# A nanobody interface on the ribonuclease VapC

The surface examined here, on the bacterial ribonuclease VapC, was formed by a segment near the N-terminus, a loop in the middle of the chain and the ends of several helices. It offered a nanobody a mixture of nonpolar side chains and backbone groups. All structures and effects on binding were predictions drawn from modelled interfaces, not measurements.

Target sequence: MTGVPAGLYLADTSAIARVRHEPVRAELTRLGKAGLLATCVVVDLEVLYSARTPAEYARTAALRAAGFVDLPPTPEIARRAREIQAMLARRSQHRAAGCPDILTAAIAEHYGAIVLHYDSDFDHIAAVSGLQTRWVVPRGSIS

Starting nanobody: DVQLQASGGGSVQAGGSLRLSCVASQNLPSNAVLGWYRQVPGSQRERVALIIRRYINYAGSVEGRFTISRDNAKNSIYLQMNNLKPEDSAVYYCRARSDDDYWGQGTQVTVSS

Co-folded model of the target and the binder:
Amino acid sequence: MTGVPAGLYLADTSAIARVRHEPVRAELTRLGKAGLLATCVVVDLEVLYSARTPAEYARTAALRAAGFVDLPPTPEIARRAREIQAMLARRSQHRAAGCPDILTAAIAEHYGAIVLHYDSDFDHIAAVSGLQTRWVVPRGSIS
Amino acid sequence: DVQLQASGGGSVQAGGSLRLSCVASQNLPSNAVLGWYRQVPGSQRERVALIIRRYINYAGSVEGRFTISRDNAKNSIYLQMNNLKPEDSAVYYCRARSDDDYWGQGTQVTVSS
Repeated sequence: MTGVPAGLYLADTSAIARVRHEPVRAELTRLGKAGLLATCVVVDLEVLYSARTPAEYARTAALRAAGFVDLPPTPEIARRAREIQAMLARRSQHRAAGCPDILTAAIAEHYGAIVLHYDSDFDHIAAVSGLQTRWVVPRGSIS
Repeated sequence: DVQLQASGGGSVQAGGSLRLSCVASQNLPSNAVLGWYRQVPGSQRERVALIIRRYINYAGSVEGRFTISRDNAKNSIYLQMNNLKPEDSAVYYCRARSDDDYWGQGTQVTVSS
């Protein structure tokens, strides 16, 4: 009941990629059963890139569409992504977060979603934006 | 605590329409994720429709037939269900998620062939 932060959790590729670790799998399963997981085009493209056959691609895409709420980009999100990178640049940090992370962050911020991740880039982005973030498991607790 | 009261279910012939209502006991935050889910016995609840700020998301199986809406003045969420099919038969639950996760008690929809 209590202790689950508000909104949807946009599961970044850095969290999805670590699902082989039991604590990560447990957290993703918990949020998924609660209907709280979201995705976006950036994460979808990164995750599906790893499919090795057309059949695997189609199956994975269908499973993701069923288990995740898609949060679409908008022109406002695109403008916001540029603003976020510019704010990072004023701190000499514009190279610390790449294009996918900034786009994912701008999407999550727009919809009030929490980025669920295992990538310190989101800490840098949160420092200059309204982004809410959460490490899928404590930083440093897995490789 | 917020309480959600779902109503509007019933029996209808295939091709018919129903309108579900969900009334909250208190104002819902503007950033709350609002929605309708449904469940048939022996299955997990499945998403039907969500309101995420200004974005509306539908499950593919209902898109074009169902419409979710909200009326903030009445603290209410609605689901207009048109062109109903027997596979839409389920208990429908409204949900409001903000700092806490609230569910309505459910309302039964039964669609006859």

Residues were numbered sequentially along each chain, without an antibody numbering scheme. Each mutant was made from, and compared with, the best design so far, called the reference. The first reference was the starting nanobody, which the model could not place on the target with confidence.

## CDR2 and CDR3

The change R53->S, in CDR2, weakened the modelled interaction. It exchanged a long, positively charged side chain for a short, neutral one. Neither design had a reliable placement, so no particular contact could account for the difference.

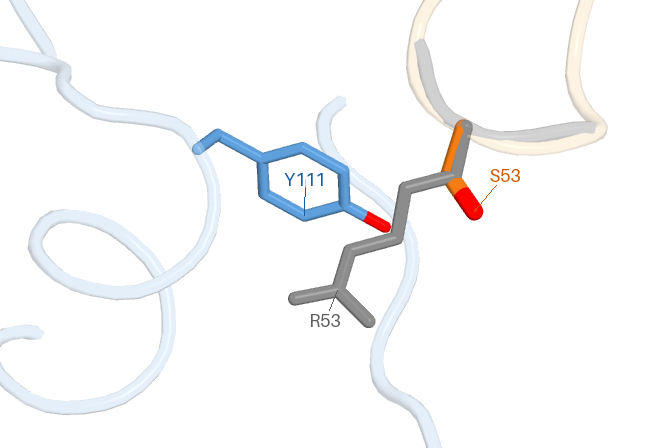
R53->S near target Y111, with the earlier binder overlaid on the new pose, the old side chain in gray, the new one in orange and target residues in blue. Here and below, any dashes link polar atoms that lie close in one sampled model; only those that persist from model to model count as bonds in the text.

With S98->A in CDR3, the nanobody was more likely to bind, by the model, and this mutant became the reference. The complex now had a defined pose, in which A98 grazed target A6. Removing a hydroxyl may have suited that nonpolar neighbour, although so light a contact hardly explained the gain.

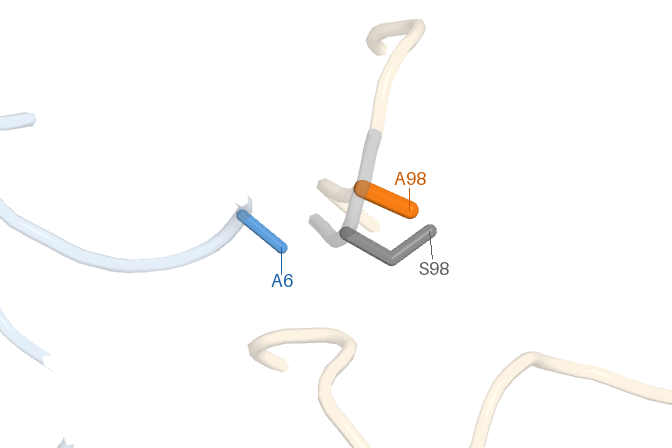
S98->A beside target A6.

R53->I was expected to reduce affinity sharply. In the reference, R53 hydrogen-bonded to the backbone of target E109 and H110, at the end of a helix, and lay against target Y111. Isoleucine had neither the charge nor the hydrogen-bond donors to engage that backbone, and the pose became uncertain.

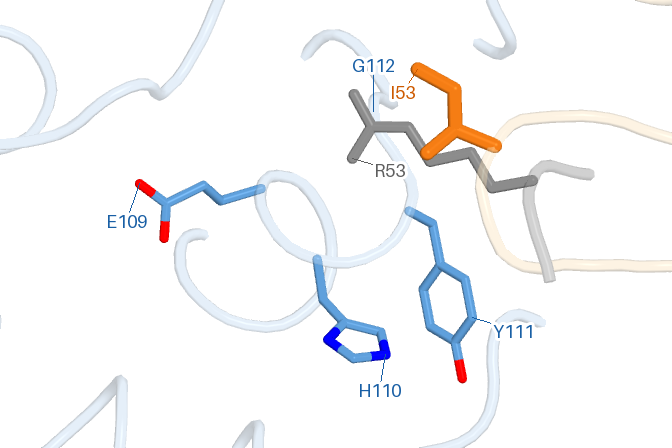
R53->I with target E109, H110, Y111 and G112.

The paired CDR2 changes R54->S/Y55->H strengthened the modelled interaction and were carried forward. R54 had formed a salt bridge with target E76, whereas S54 made no stable contact. H55 kept the tyrosine's packing against target P72 and Y111 but lost its hydrogen bond to the backbone of target D70. Elsewhere, binder I52 gained contact with target L71, and binder V33 lost contact with target G7. The smaller residues may have let CDR2 settle better on the nonpolar surface, but neither change could be credited alone.

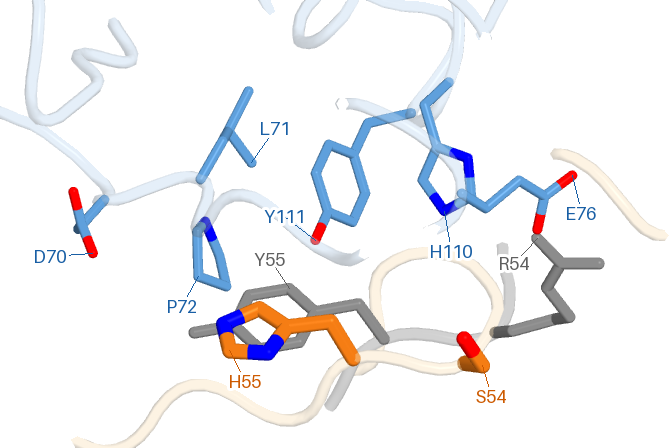
R54->S/Y55->H with target D70, L71, P72, E76, H110 and Y111.

D100->G, in CDR3, was expected to enhance affinity and also entered the reference. The aspartate had made no lasting contact, while the glycine brushed target V4, and binder framework residue R47 came to rest on target V69. Removing a charge near the nonpolar N-terminal segment, or freeing the loop's backbone, may have helped.

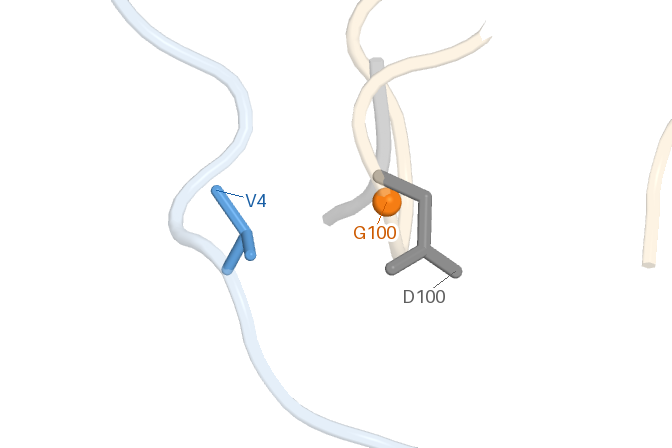
D100->G near target V4.

## The surface around target L8 and V69

The modelled interaction became far weaker with I52->D in CDR2. The isoleucine had packed against target L8, L71 and Y111, and without it the model found no dependable pose. A carboxylate among these side chains would probably have shed water without gaining a partner.

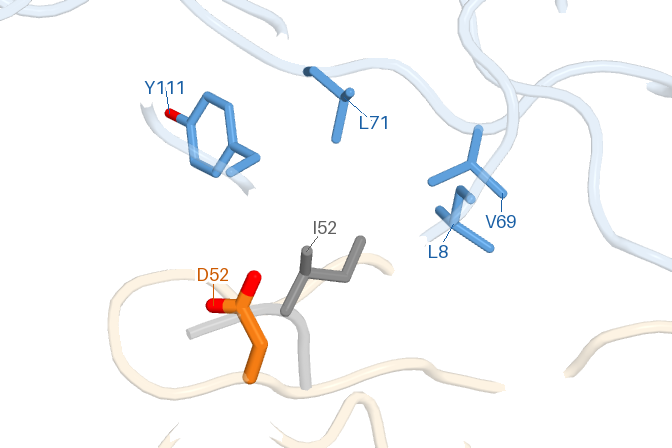
I52->D, overlaid on the earlier design's pose, with target L8, V69, L71 and Y111.

L50->Y, also in CDR2, left the nanobody much less likely to bind, by the model. The leucine had rested on target V69, and the tyrosine mutant could not be placed reliably. A larger, rigid ring was probably difficult to accommodate in the existing arrangement.

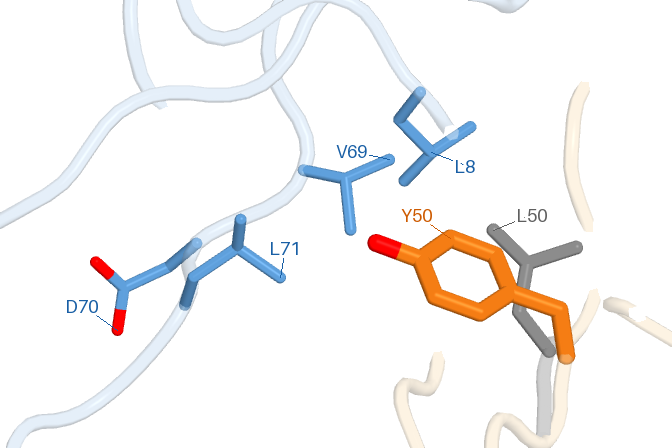
L50->Y, overlaid on the earlier design's pose, with target L8, V69, D70 and L71.

In CDR3, R97->E was expected to reduce affinity. The arginine had hydrogen-bonded to the backbone of target P5 and G7 and packed on target L36. Glutamate retained the G7 and L36 contacts and added packing on A6, but lost the bond to P5. Binder V33 also parted from target L8, and binder R47 from target V69. A negative charge seemed poorly suited to this stretch of nonpolar groups and backbone carbonyls.

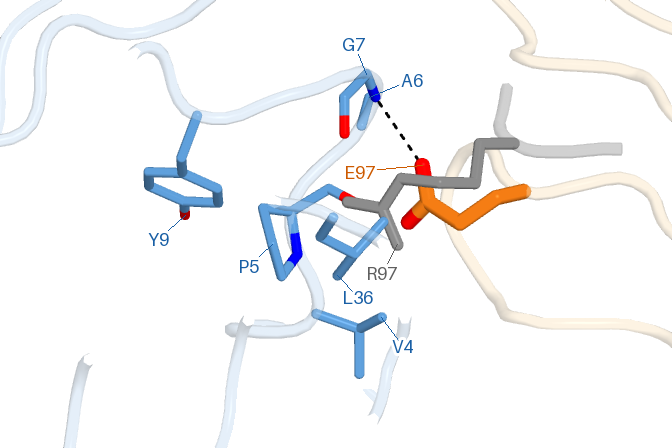
R97->E with target V4, P5, A6, G7, Y9 and L36.

A large drop in predicted affinity followed V33->A in CDR1. In the reference of that stage, the valine lay against target G7 and L8, whereas the alanine mutant had no well-defined pose. Both residues are nonpolar, so the result suggested that the valine's extra bulk was needed to fill this space.

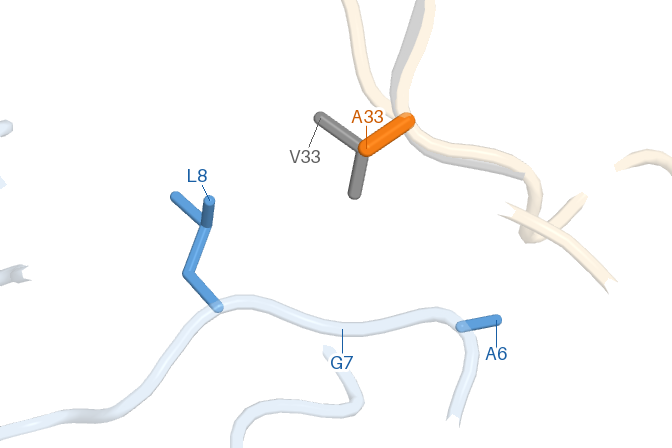
V33->A, overlaid on the earlier design's pose, with target A6, G7 and L8.

## The helix end and target Y111

R53->F greatly weakened the modelled interaction. Phenylalanine might in principle have packed on target Y111, as the arginine did, but it could not replace the hydrogen bonds to the backbone of target E109 and H110. No reliable pose remained.

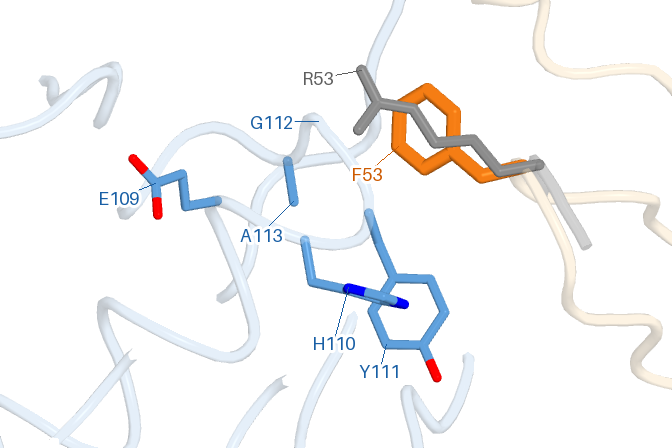
R53->F, overlaid on the earlier design's pose, with target E109, H110, Y111, G112 and A113.

Predicted affinity was essentially unchanged by R53->K/G100->S, and the reference was retained. K53 still packed on target Y111 but lacked the arginine's backbone hydrogen bonds. S100 lost the glycine's light touch on target V4, and binder R47 left target V69. Unless the two changes offset each other, those particular hydrogen bonds were dispensable. A long, positive side chain may have been enough, since the C-terminal end of a helix carries a partial negative charge.

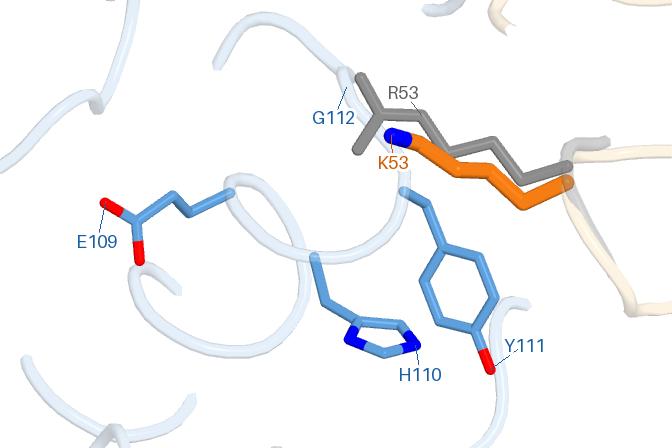
R53->K, from the R53->K/G100->S mutant, with target E109, H110, Y111 and G112.

By the model, R53->L made binding far less likely. As with isoleucine and phenylalanine, the arginine's contacts with target E109, H110 and Y111 gave way to an uncertain pose. Nonpolar residues of different shapes had now fared alike, which pointed to charge and reach as the properties that mattered.

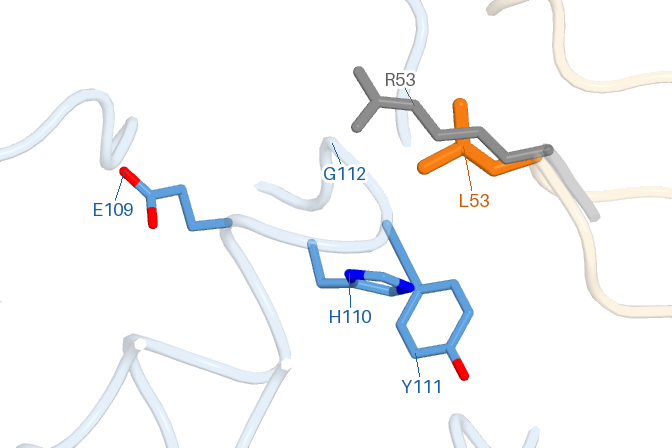
R53->L, overlaid on the earlier design's pose, with target E109, H110, Y111 and G112.

The modelled interaction grew weaker with H55->M in CDR2. Methionine packed on target P72 and Y111 just as histidine had, but binder I52 lost target L8 and L71, and binder R47 lost target V69. A compact ring may have supported the neighbouring packing better than a flexible chain.

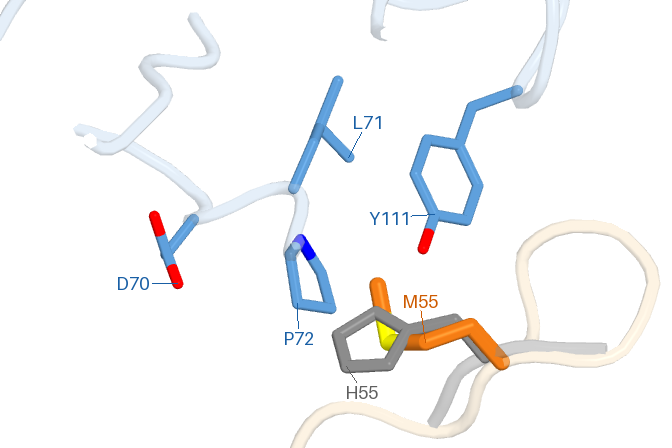
H55->M with target D70, L71, P72 and Y111.

## The N-terminal segment and its neighbours

L50->W/R95->G, spanning CDR2 and CDR3, was expected to reduce affinity greatly. W50 reached target L8 and L71 as well as the leucine's partner, V69. G95 only skimmed target A6, whereas R95 had hydrogen-bonded to the backbone of target A34.

The pose shifted. Binder Y37 packed on target A6 and hydrogen-bonded to its backbone, and binder Q44 met target V4. Meanwhile, binder V33, R47 and I52 lost target L8, V69 and L71, respectively. The bulky ring may have displaced the binder, consistent with the tyrosine result, but its effect could not be separated from the loss of R95.

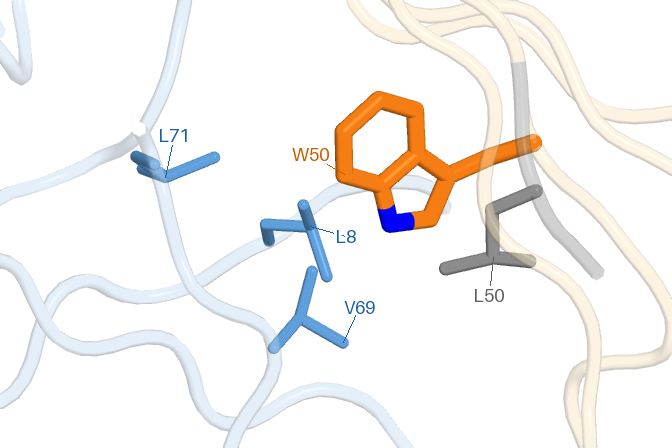
L50->W, from the L50->W/R95->G mutant, with target L8, V69 and L71.

N31->F, in CDR1, made the nanobody less likely to bind, by the model. The asparagine had no persistent target contact, while the phenylalanine packed on target A6. This added contact did not explain the decline.

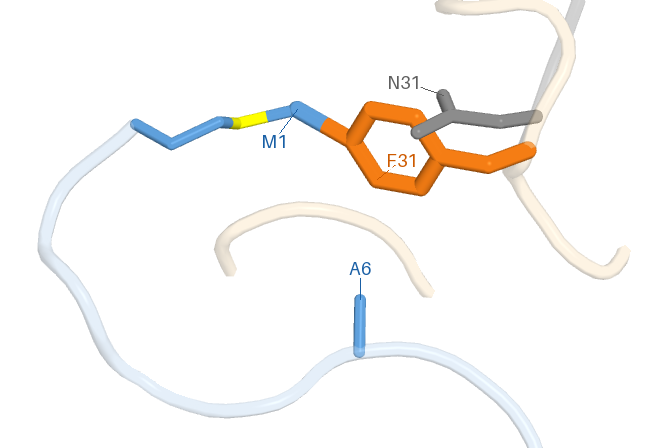
N31->F with target M1 and A6.

The combination I56->R/R97->E gave a weaker modelled interaction. Position 56, in CDR2, made no stable target contact as either residue. E97 again packed on target A6 and L36 and bonded to the G7 backbone without the bond to P5, and binder R47 lost target V69. The result resembled that of R97->E alone, so no separate effect could be assigned to R56.

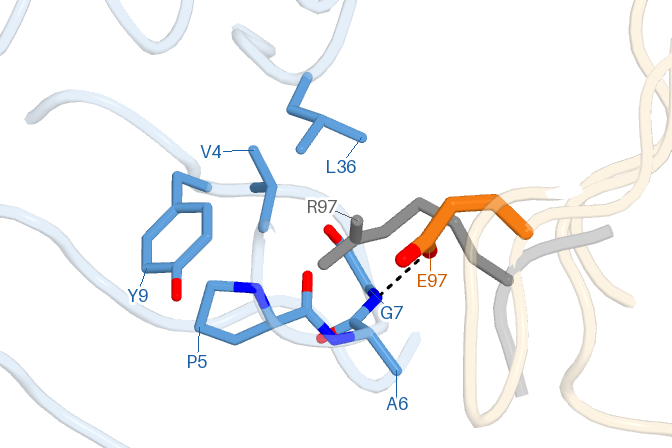
R97->E, from the I56->R/R97->E mutant, with target V4, P5, A6, G7, Y9 and L36.

With R97->I, the modelled interaction became stronger, and the change was kept. Isoleucine gave up the arginine's hydrogen bonds to target P5 and G7 and its contact with target L36, packing on target A6 and G7 instead. Close nonpolar contact apparently suited this segment better than either charge. Lost hydrogen bonding alone was therefore unlikely to explain the glutamate results.

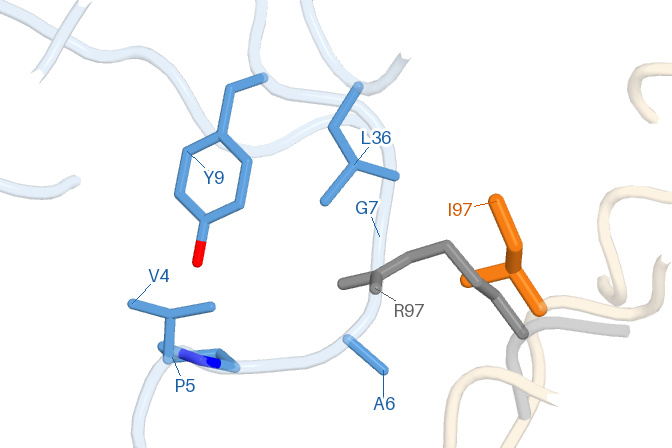
R97->I with target V4, P5, A6, G7, Y9 and L36.

## Requirements of the VapC surface

The best design overall carried R54->S/Y55->H/R97->I/S98->A/D100->G. By the model, it was far more likely to bind than the starting nanobody, and its interface was predicted with confidence.

Final nanobody: DVQLQASGGGSVQAGGSLRLSCVASQNLPSNAVLGWYRQVPGSQRERVALIIRSHINYAGSVEGRFTISRDNAKNSIYLQMNNLKPEDSAVYYCRAIADGDYWGQGTQVTVSS

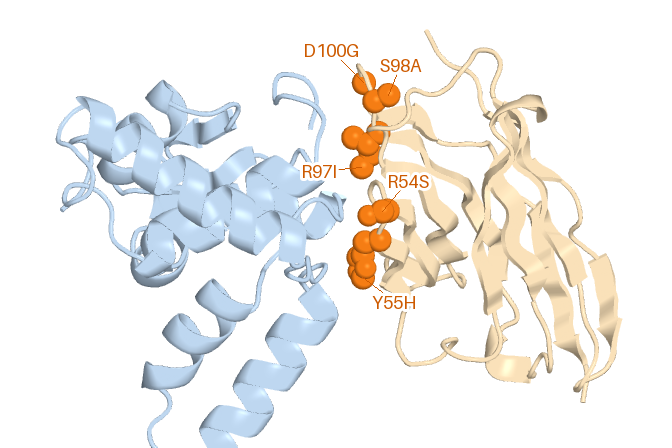
The whole final complex, with the target in pale blue, the binder in pale orange and side chains that differ from the start as orange spheres.

The predictions favored a core of medium-sized aliphatic side chains: binder V33 on target L8, L50 on target V69, and I52 on target L8, L71 and Y111. Binder R47 and N57 also packed on target V69, although their importance was not tested directly.

Around this core, the model preferred a long, positive side chain at binder position 53, where arginine bonded to the backbone of target H110 and packed on H110 and Y111. At position 55, it favored histidine over methionine against target P72 and Y111. In CDR3, it favored isoleucine at 97 against target A6 and G7, with small, uncharged residues at 98 and 100. Binder R95 bonded to the backbone of target A34, but was never changed on its own.

The predictions argued against shrinking binder V33, placing a large aromatic ring at 50 or phenylalanine at 31, introducing negative charge at 52 or 97, and removing the positive charge at 53. Throughout, they favored side chains that preserved the fit of the nonpolar core over those that merely added contacts.